The target is a lysozyme inhibitor LprI family protein from Nostocales, possibly a single domain of it.

Target sequence: MNVCTQLSYQNADQKLNQVYQQLLPKLEKSRRQKLIFAQQAWIKFRDTSCEFEKSRYEQGSIVATVYLTCLEKTTKQRTQQLQEYLKPDP

Starting nanobody, numbered sequentially along the chain: QVQLQESGGGLVQAGDSLRLSCTTSGSTVGILRMGWFRQAPGEEREFGASITRRGSTDYADSVKGRFTISRDNAKNTVYLQMNSLKAEDTAVYYCAAANTSLFTTEEAYRYWGQGTQVTVSS

Predicted complex (target, then binder):
């Protein structure tokens, strides 16, 4: 397992959770529940999508690296999506 | 493939202690949170306790002070120490794992064990 890749994913996960927790209290109550459901669904989507990505490879250390890189990349993308909700409307 | 196996369930008397174990086999890559859930007959599955890869813990109010979650990374094992057991603790206990460190409900847990029965007689 690549220690640097695991740490990069953990950092991306931590950043996403920070942004998510900043966003939740700024939403009206009804919208908070919708975001909670969306995030739960997104986690499932990310996990299954990254399983699909790694399925190109049968075995070996490359499988772990592909999986972690996919988790990190998709997590960073989700962070950017949630950050857009924190910006004021133009 | 990730597989979770619970052990340590059984029949005990109220006031007794019991220690559950959950051993992970296969790749643990990406797992950031392990948890214990329980389901009593006729009830929905409910959160009990969880621990993150960094060691942060969370507990349901109904078990705080009586249950302790811990992990042994060398053995890929998570434990649930259950003290001062009550009849209300009777349930099937499930180990679960998620690829997020966010405290969350069971829907975000990707991997699940088959469960181990805990029965507390009064």
């Amino acid at each position: 397992m690549n220690v640097c890749t695991q740490l990069s994913y953990q950092n991306a996960d931590q950043k996403l959770n920070q942004v998510y927790q900043q966003l939740l209290p700024k939403l009206e109550k009804s919208r908070r529940q919708k975001l909670i459901f969306a995030q739960q669904a997104w986690i499932k989507f990310r996990d299954t999508s990254c399983e699909f990505e790694k399925s190109r490879y049968e075995q070996g250390s490359i499988v772990a690296t592909v999986y972690l890189t996919c988790l990190e990349k998709t997590t960073k993308q989700r962070t950017q999506q949630l950050q857009e909700y924190l910006k004021p409307d133009p | 493939q990730v597989q979770l196996q619970e052990s340590g369930g059984g029949l005990v008397q109220a006031g007794d202690s019991l220690r559950l174990s959950c051993t992970t086999s296969g790749s643990t890559v990406g797992i950031l949170r392990m948890g214990w859930f329980r389901q009593a007959p006729g009830e929905e599955r409910e959160f009990g306790a969880s621990i993150t890869r960094r060691g942060s813990t969370d507990y349901a109010d109904s078990v705080k002070g009586r249950f302790t979650i811990s992990r042994d990374n060398a053995k890929n094992t998570v434990y649930l120490q259950m003290n001062s057991l009550k009849a209300e603790d009777t349930a099937v206990y499930y180990c679960a794992a998620a690829n997020t460190s966010l405290f969350t409900t069971e829907e975000a847990y990707r991997y699940w064990g088959q469960g181990t029965q805990v029965t507390v007689s009064s």

All structures and binding outcomes here come from computation, and none has been measured.

## Mutant 1: position 30

Q: The nanobody's Gly30, in CDR1, only grazes the target's Gln6, Tyr9, Leu68 and Leu71. What happens with leucine in place of Gly30?

A: Predicted affinity decreases sharply, so the starting design remains the parent, the best design so far. No reliable bound structure emerges, which leaves the cause unclear.

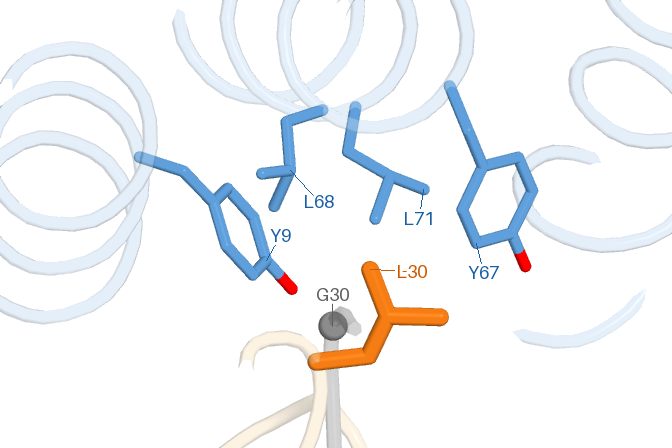
Leucine in place of Gly30 near Tyr9, Tyr67, Leu68 and Leu71, with the old residue gray, the new one orange and target residues blue. These views use one predicted model apiece and draw its polar contacts as dashes; the description keeps to bonds found in a majority of the models.

## Mutant 2: position 101

Q: Ser101, in CDR3, hydrogen-bonds to the target's Asp13 and Asn17, and its backbone also bonds to Asp13. How does leucine in place of Ser101 fare?

A: It ranks worse and is dropped. The backbone bonds to both residues, but the side-chain bonds are gone. The binder's Leu102 and Glu107 gain packing, while its Thr105 loses a bond to the target's Gln40. This polar spot probably favors serine's hydroxyl.

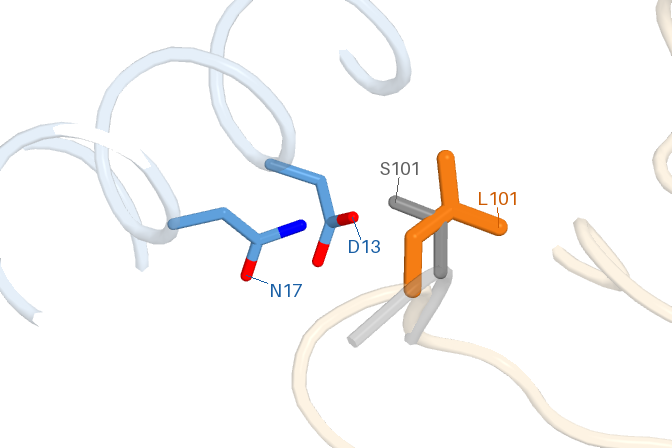
Leucine in place of Ser101, beside the target's Asp13 and Asn17.

## Mutant 3: position 110

Q: Arg110, in CDR3, lies against the target's Glu51. What is the effect of asparagine in place of Arg110?

A: Computed binding goes down, and the parent stays. Asn110 hydrogen-bonds to the target's Asp47 but no longer reaches Glu51. A long, positive side chain likely suits this acidic patch better than a short, neutral one.

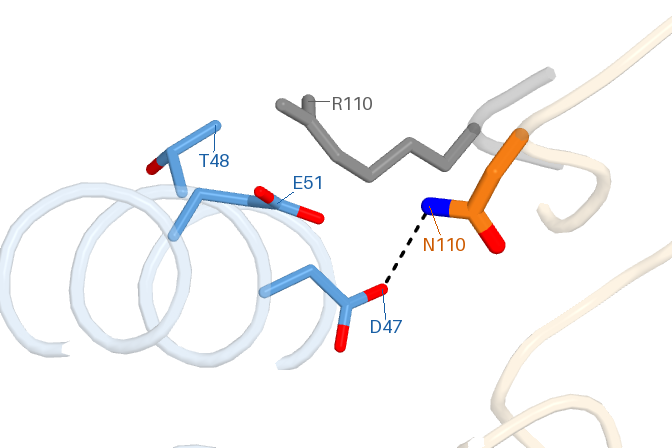
Asparagine in place of Arg110, near the target's Asp47, Thr48 and Glu51.

## Mutant 4: positions 32, 53 and 101

Q: Leu32 (CDR1) rests on the target's Tyr9, Gln10 and Asp13, Arg53 (CDR2) on Gln6, and Ser101 bonds to Asp13 and Asn17. What follows from phenylalanine in place of Leu32, threonine in place of Arg53 and threonine in place of Ser101?

A: The mutant is predicted to bind far worse and is discarded. It has no dependable placement on the target. Added bulk at 32 and 101 might crowd Asp13, but no single mutation can be blamed.

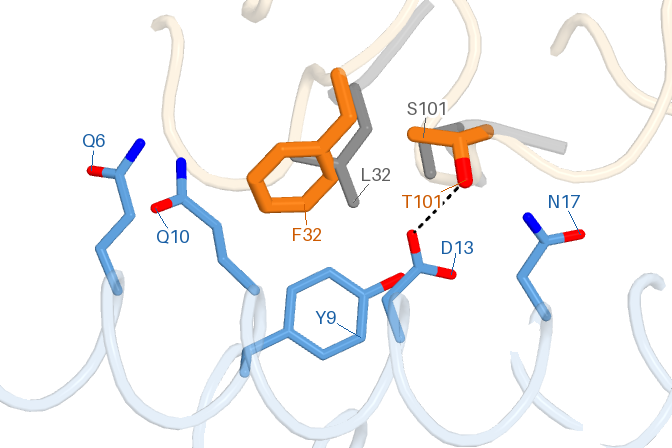
Phenylalanine in place of Leu32 and threonine in place of Ser101, with the target's Gln6, Tyr9, Gln10, Asp13 and Asn17.

## Mutant 5: positions 29, 102 and 108

Q: Val29 (CDR1) contacts the target's Ala64 and Leu68. In CDR3, Leu102 contacts Asn17 and Tyr20, and Ala108 contacts Ile43. How do phenylalanine in place of Val29, threonine in place of Leu102 and tyrosine in place of Ala108 perform together?

A: They are far inferior by the score, and none is kept. The old contacts survive, and Phe29 adds a backbone bond to Gln6, Thr102 a bond to Asn17, and Tyr108 packing on Gln40. The binder's Glu107 takes over from Thr105 in bonding to Gln40. These contacts do not explain the drop.

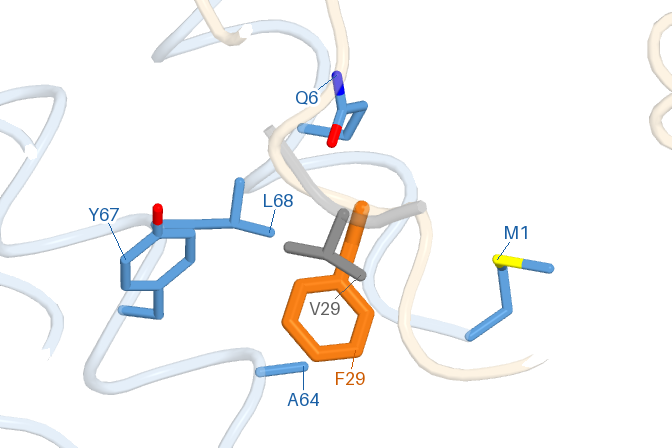
Phenylalanine in place of Val29, among the target's Met1, Gln6, Ala64, Tyr67 and Leu68.

## Mutant 6: position 102

Q: Leu102 sits against the target's Asn17 and Tyr20. What does isoleucine in place of Leu102 do?

A: Predicted affinity decreases, so leucine stays. Ile102 touches Asn17 and Gln21 but loses Tyr20, while the binder's Glu107 picks up Gln40. Branching close to the backbone may keep isoleucine from reaching the tyrosine ring.

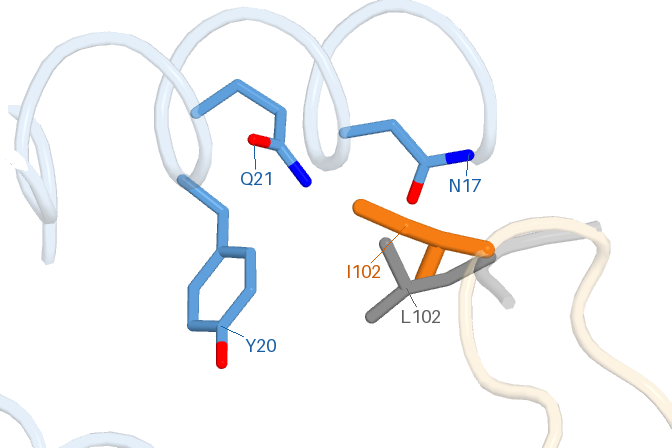
Isoleucine in place of Leu102, by the target's Asn17, Tyr20 and Gln21.

## Mutant 7: position 102

Q: With the parent still using Leu102 to cover the target's Asn17 and Tyr20, how does proline in place of Leu102 compare?

A: It ranks far worse and is set aside, with no trustworthy complex modelled. Proline restricts the backbone and lacks an amide hydrogen, so it may distort the loop that also carries the binder's Ser101.

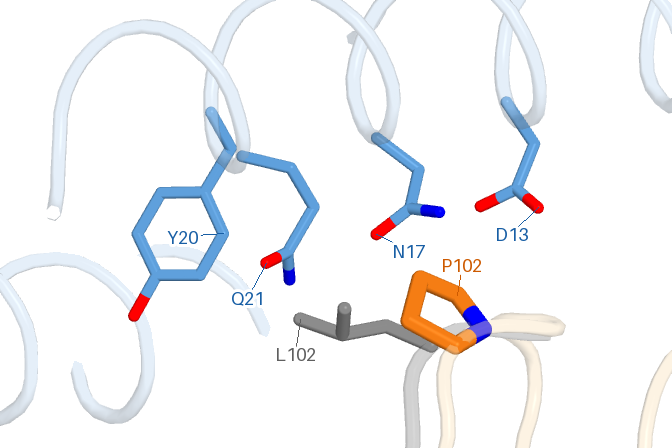
Proline in place of Leu102, with the target's Asp13, Asn17, Tyr20 and Gln21.

## Mutant 8: positions 54, 99 and 102

Q: Arg54 (CDR2) brushes the target's Gln10 and Gln14. Asn99 (CDR3) bonds through its backbone to Tyr9 and Arg46, lies against Asp47 and bonds to Tyr67. Leu102 meets Asn17 and Tyr20. What comes of threonine in place of Arg54, serine in place of Asn99 and histidine in place of Leu102?

A: Computed binding goes down, leaving the parent unchanged. Thr54 makes no lasting contact. Ser99 keeps the backbone bonds and adds side-chain bonds to Arg46 and Asp47, but loses Tyr67. His102 bonds to Asn17 but loses Tyr20. Leaving these tyrosines may be the cost, though the effects cannot be separated.

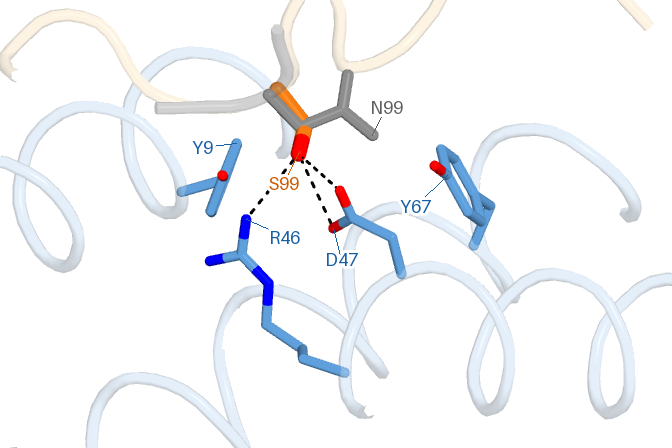
Serine in place of Asn99, near the target's Tyr9, Arg46, Asp47 and Tyr67.

## Mutant 9: position 100

Q: Thr100, in CDR3, hydrogen-bonds to the target's Asp13 and leans on Ile43. What happens with glutamine in place of Thr100?

A: Predicted affinity increases, and this mutant becomes the parent. Gln100 keeps Ile43 but gives up the Asp13 bond, and the binder's Leu102 now also reaches the target's Gln21. The longer, unbranched side chain may let the loop settle better, although the contacts offer no clear explanation.

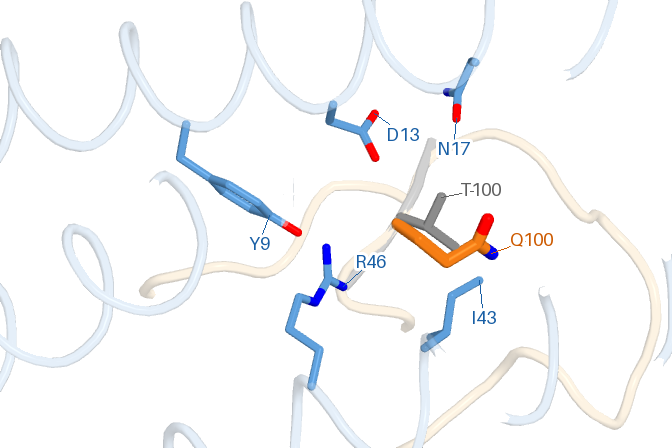
Glutamine in place of Thr100, with the target's Tyr9, Asp13, Asn17, Ile43 and Arg46.

## Mutant 10: position 30

Q: In this parent, the backbone of Gly30 hydrogen-bonds to the target's Gln6. How does tryptophan in place of Gly30 fare?

A: It is predicted to bind better and is carried forward alongside Gln100. Trp30 lies against the target's Ala64, Tyr67 and Leu71 and no longer bonds to Gln6. The binder's Val29 loses Ala64, and its Leu32 loses Gln10. The broad ring probably covers this nonpolar patch well. Leucine ranked far worse here, albeit in an earlier parent, so hydrophobicity alone seems insufficient.

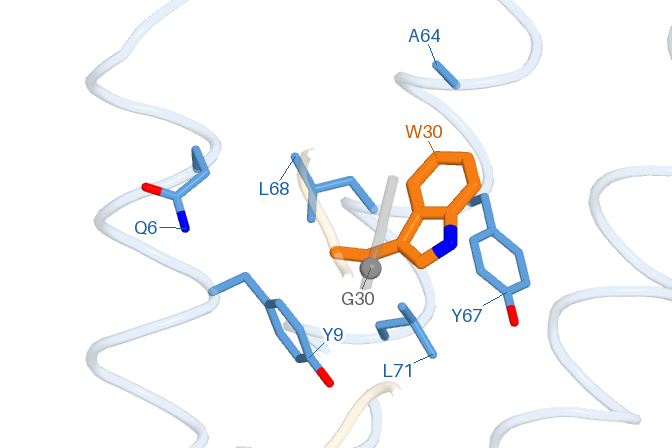
Tryptophan in place of Gly30, among the target's Gln6, Tyr9, Ala64, Tyr67, Leu68 and Leu71.

## Mutant 11: position 102

Q: Leu102 now touches the target's Asn17, Tyr20 and Gln21. What is the effect of tyrosine in place of Leu102?

A: Computed binding stays about level, and the parent is retained. Tyr102 meets the same residues, while the binder's Val29 loses touch with the target's Met1. The site seems to accept a ring without rewarding its size.

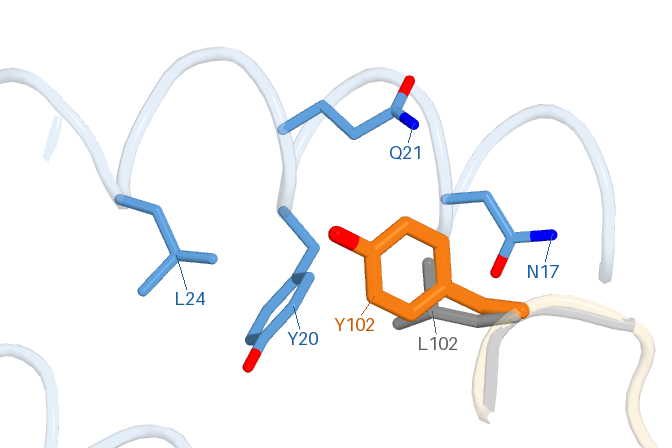
Tyrosine in place of Leu102, by the target's Asn17, Tyr20, Gln21 and Leu24.

## Mutant 12: positions 32, 101 and 110

Q: Leu32 rests on the target's Tyr9 and Asp13, and Ser101 bonds to Asp13 and Asn17. Arg110 lies along Asp47 and Glu51, forming a salt bridge with the latter. What about phenylalanine in place of Leu32, threonine in place of Ser101 and serine in place of Arg110?

A: Predicted affinity decreases steeply, no credible binding mode is found, and the mutant is dropped. Phe32 and Thr101 also appear in mutant 4, which casts suspicion on them, but removing the charge at 110 could contribute too.

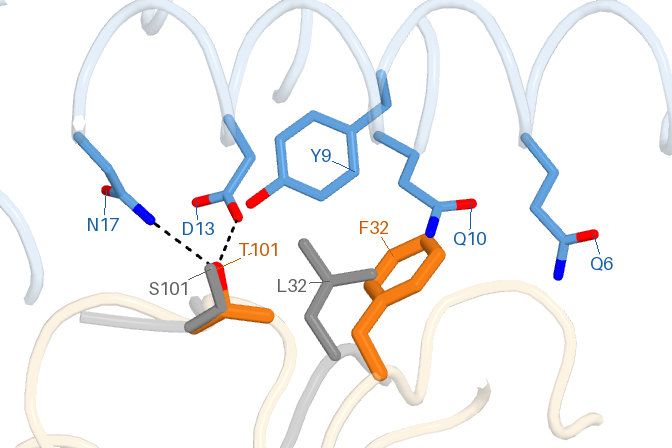
Phenylalanine in place of Leu32 and threonine in place of Ser101, near the target's Gln6, Tyr9, Gln10, Asp13 and Asn17.

## Mutant 13: position 54

Q: Arg54 now contacts the target's Gln10 and hydrogen-bonds to Gln14. How does tyrosine in place of Arg54 compare?

A: It ranks about the same, so arginine stays. Tyr54 packs against Gln10 and Gln14 and bonds to Asp13 and the Gln10 backbone. The binder's Arg53 shifts from Gln6 to Gln10. One set of polar contacts apparently substitutes for another.

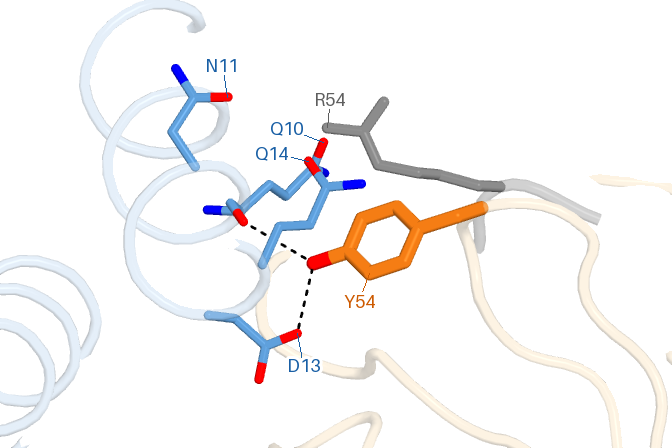
Tyrosine in place of Arg54, with the target's Gln10, Asn11, Asp13 and Gln14.

## Mutant 14: position 53

Q: Arg53 lies against the target's Gln6. What does histidine in place of Arg53 do?

A: Predicted affinity is essentially unchanged, and the mutation is not kept. His53 rests on the target's Gln10 instead, while the binder's Arg54 loses that contact. Arginine's reach and charge seem dispensable at 53.

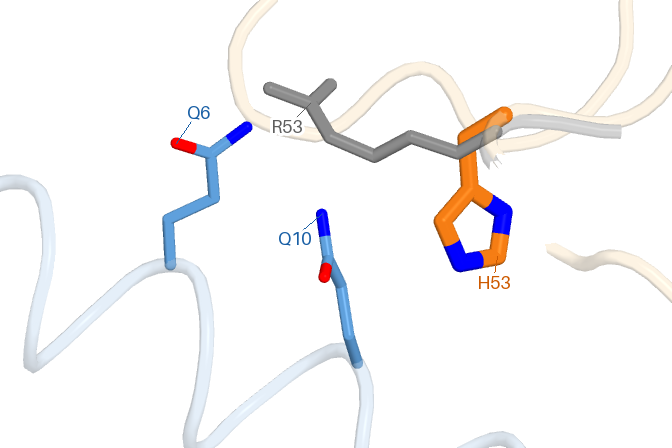
Histidine in place of Arg53, beside the target's Gln6 and Gln10.

## Mutant 15: positions 29, 98 and 99

Q: Val29 touches the target's Met1, and Ala98 (CDR3) has no stable contact. Asn99 meets Asp47 and bonds to Tyr67, with its backbone bonded to Tyr9 and Arg46. What follows from alanine in place of Val29, serine in place of Ala98 and leucine in place of Asn99?

A: The mutant is superior by the score and becomes the parent. Leu99 keeps the backbone bonds and nestles against Asp47, Tyr67 and Leu71. Ala29 only skims Gln6 and Leu68, and Ser98 makes no lasting contact. The binder's Leu32 regains Gln10, while its Arg110 loses packing on Glu51. Leucine filling out the nonpolar patch is a plausible reason, but it is never tested alone.

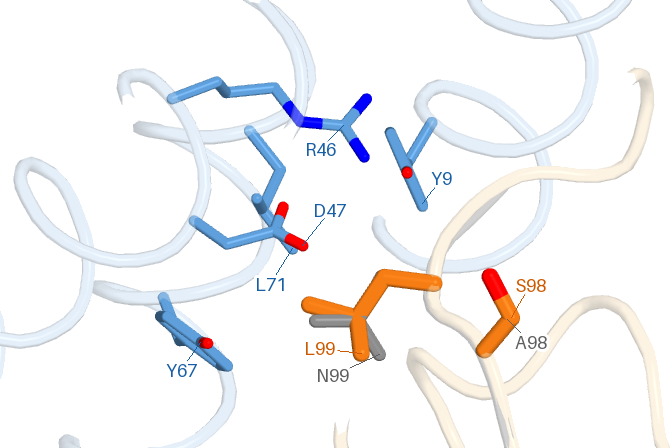
Leucine in place of Asn99 and serine in place of Ala98, with the target's Tyr9, Arg46, Asp47, Tyr67 and Leu71.

## Mutant 16: positions 30, 32 and 100

Q: Trp30 covers the target's Ala64 and Tyr67, Leu32 meets Tyr9, Gln10 and Asp13, and Gln100 leans on Ile43. How do glycine in place of Trp30, asparagine in place of Leu32 and serine in place of Gln100 perform together?

A: Computed binding goes down sharply, and the parent stands. The complex cannot be modelled with confidence. Two earlier gains are removed and a nonpolar residue turns polar, so lost packing is a likely cause, though each mutation's share is unknown.

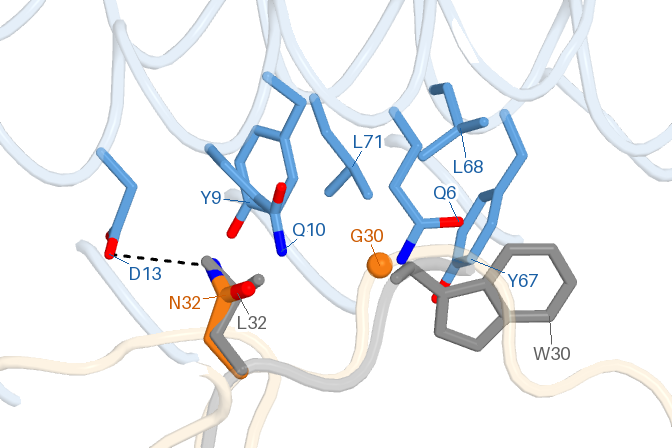
Glycine in place of Trp30 and asparagine in place of Leu32, near the target's Gln6, Tyr9, Gln10, Asp13, Tyr67, Leu68 and Leu71.

## Mutant 17: position 105

Q: Thr105, in CDR3, now makes only glancing contact with the target's Gln40. What happens with valine in place of Thr105?

A: It is predicted to bind about equally well, so threonine stays. Val105 is just as peripheral, suggesting that the hydroxyl matters little. Elsewhere, the binder's Arg54 loses a bond to the target's Asn11.

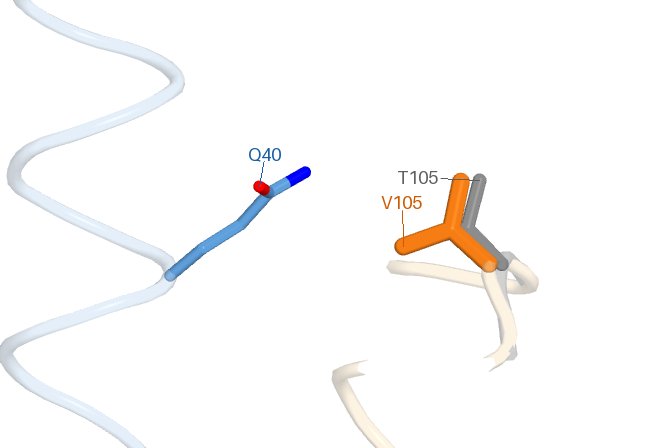
Valine in place of Thr105, near the target's Gln40.

## What the predictions favor

The best design overall is mutant 15, which carries Ala29, Trp30, Ser98, Leu99 and Gln100. It ranks far better than the start, and its interface is modelled with confidence.

Final sequence: QVQLQESGGGLVQAGDSLRLSCTTSGSTAWILRMGWFRQAPGEEREFGASITRRGSTDYADSVKGRFTISRDNAKNTVYLQMNSLKAEDTAVYYCAASLQSLFTTEEAYRYWGQGTQVTVSS

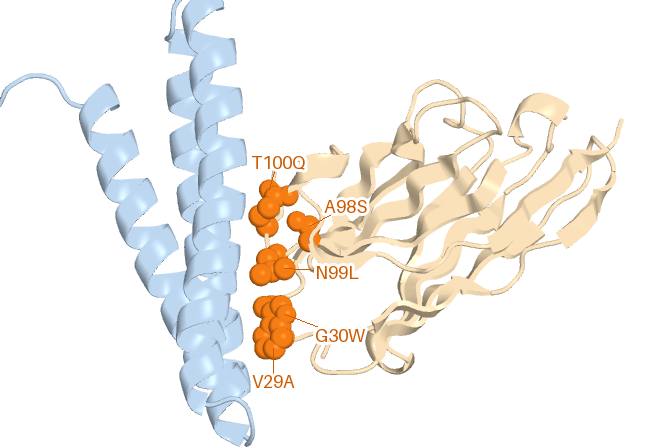
The whole final complex, with the target pale blue, the binder pale orange and the side chains that differ from the start as orange spheres.

The predictions favor covering the target's Ala64, Tyr67 and Leu71 with tryptophan at binder position 30 and, less certainly, leucine at 99, whose backbone bonds to Tyr9 and Arg46. Against the target's Ile43, they prefer glutamine to threonine at 100.

They also favor keeping a small hydroxyl side chain, serine, at 101 for the target's Asp13 and Asn17, and a positive arginine at 110 for Glu51. Position 102 does best with leucine or tyrosine, both of which reach Tyr20. Leu32 lies on the target's Tyr9, Gln10 and Asp13, and is replaced only in combinations, all ranking far worse. The binder's Phe103, never varied, packs against Tyr20, Gln39, Gln40 and Ile43. Positions 53, 54 and 105 appear more tolerant.

The mutations to avoid, by these predictions, are leucine at 30 or 101, isoleucine or proline at 102, asparagine at 110, and probably phenylalanine at 32 paired with threonine at 101.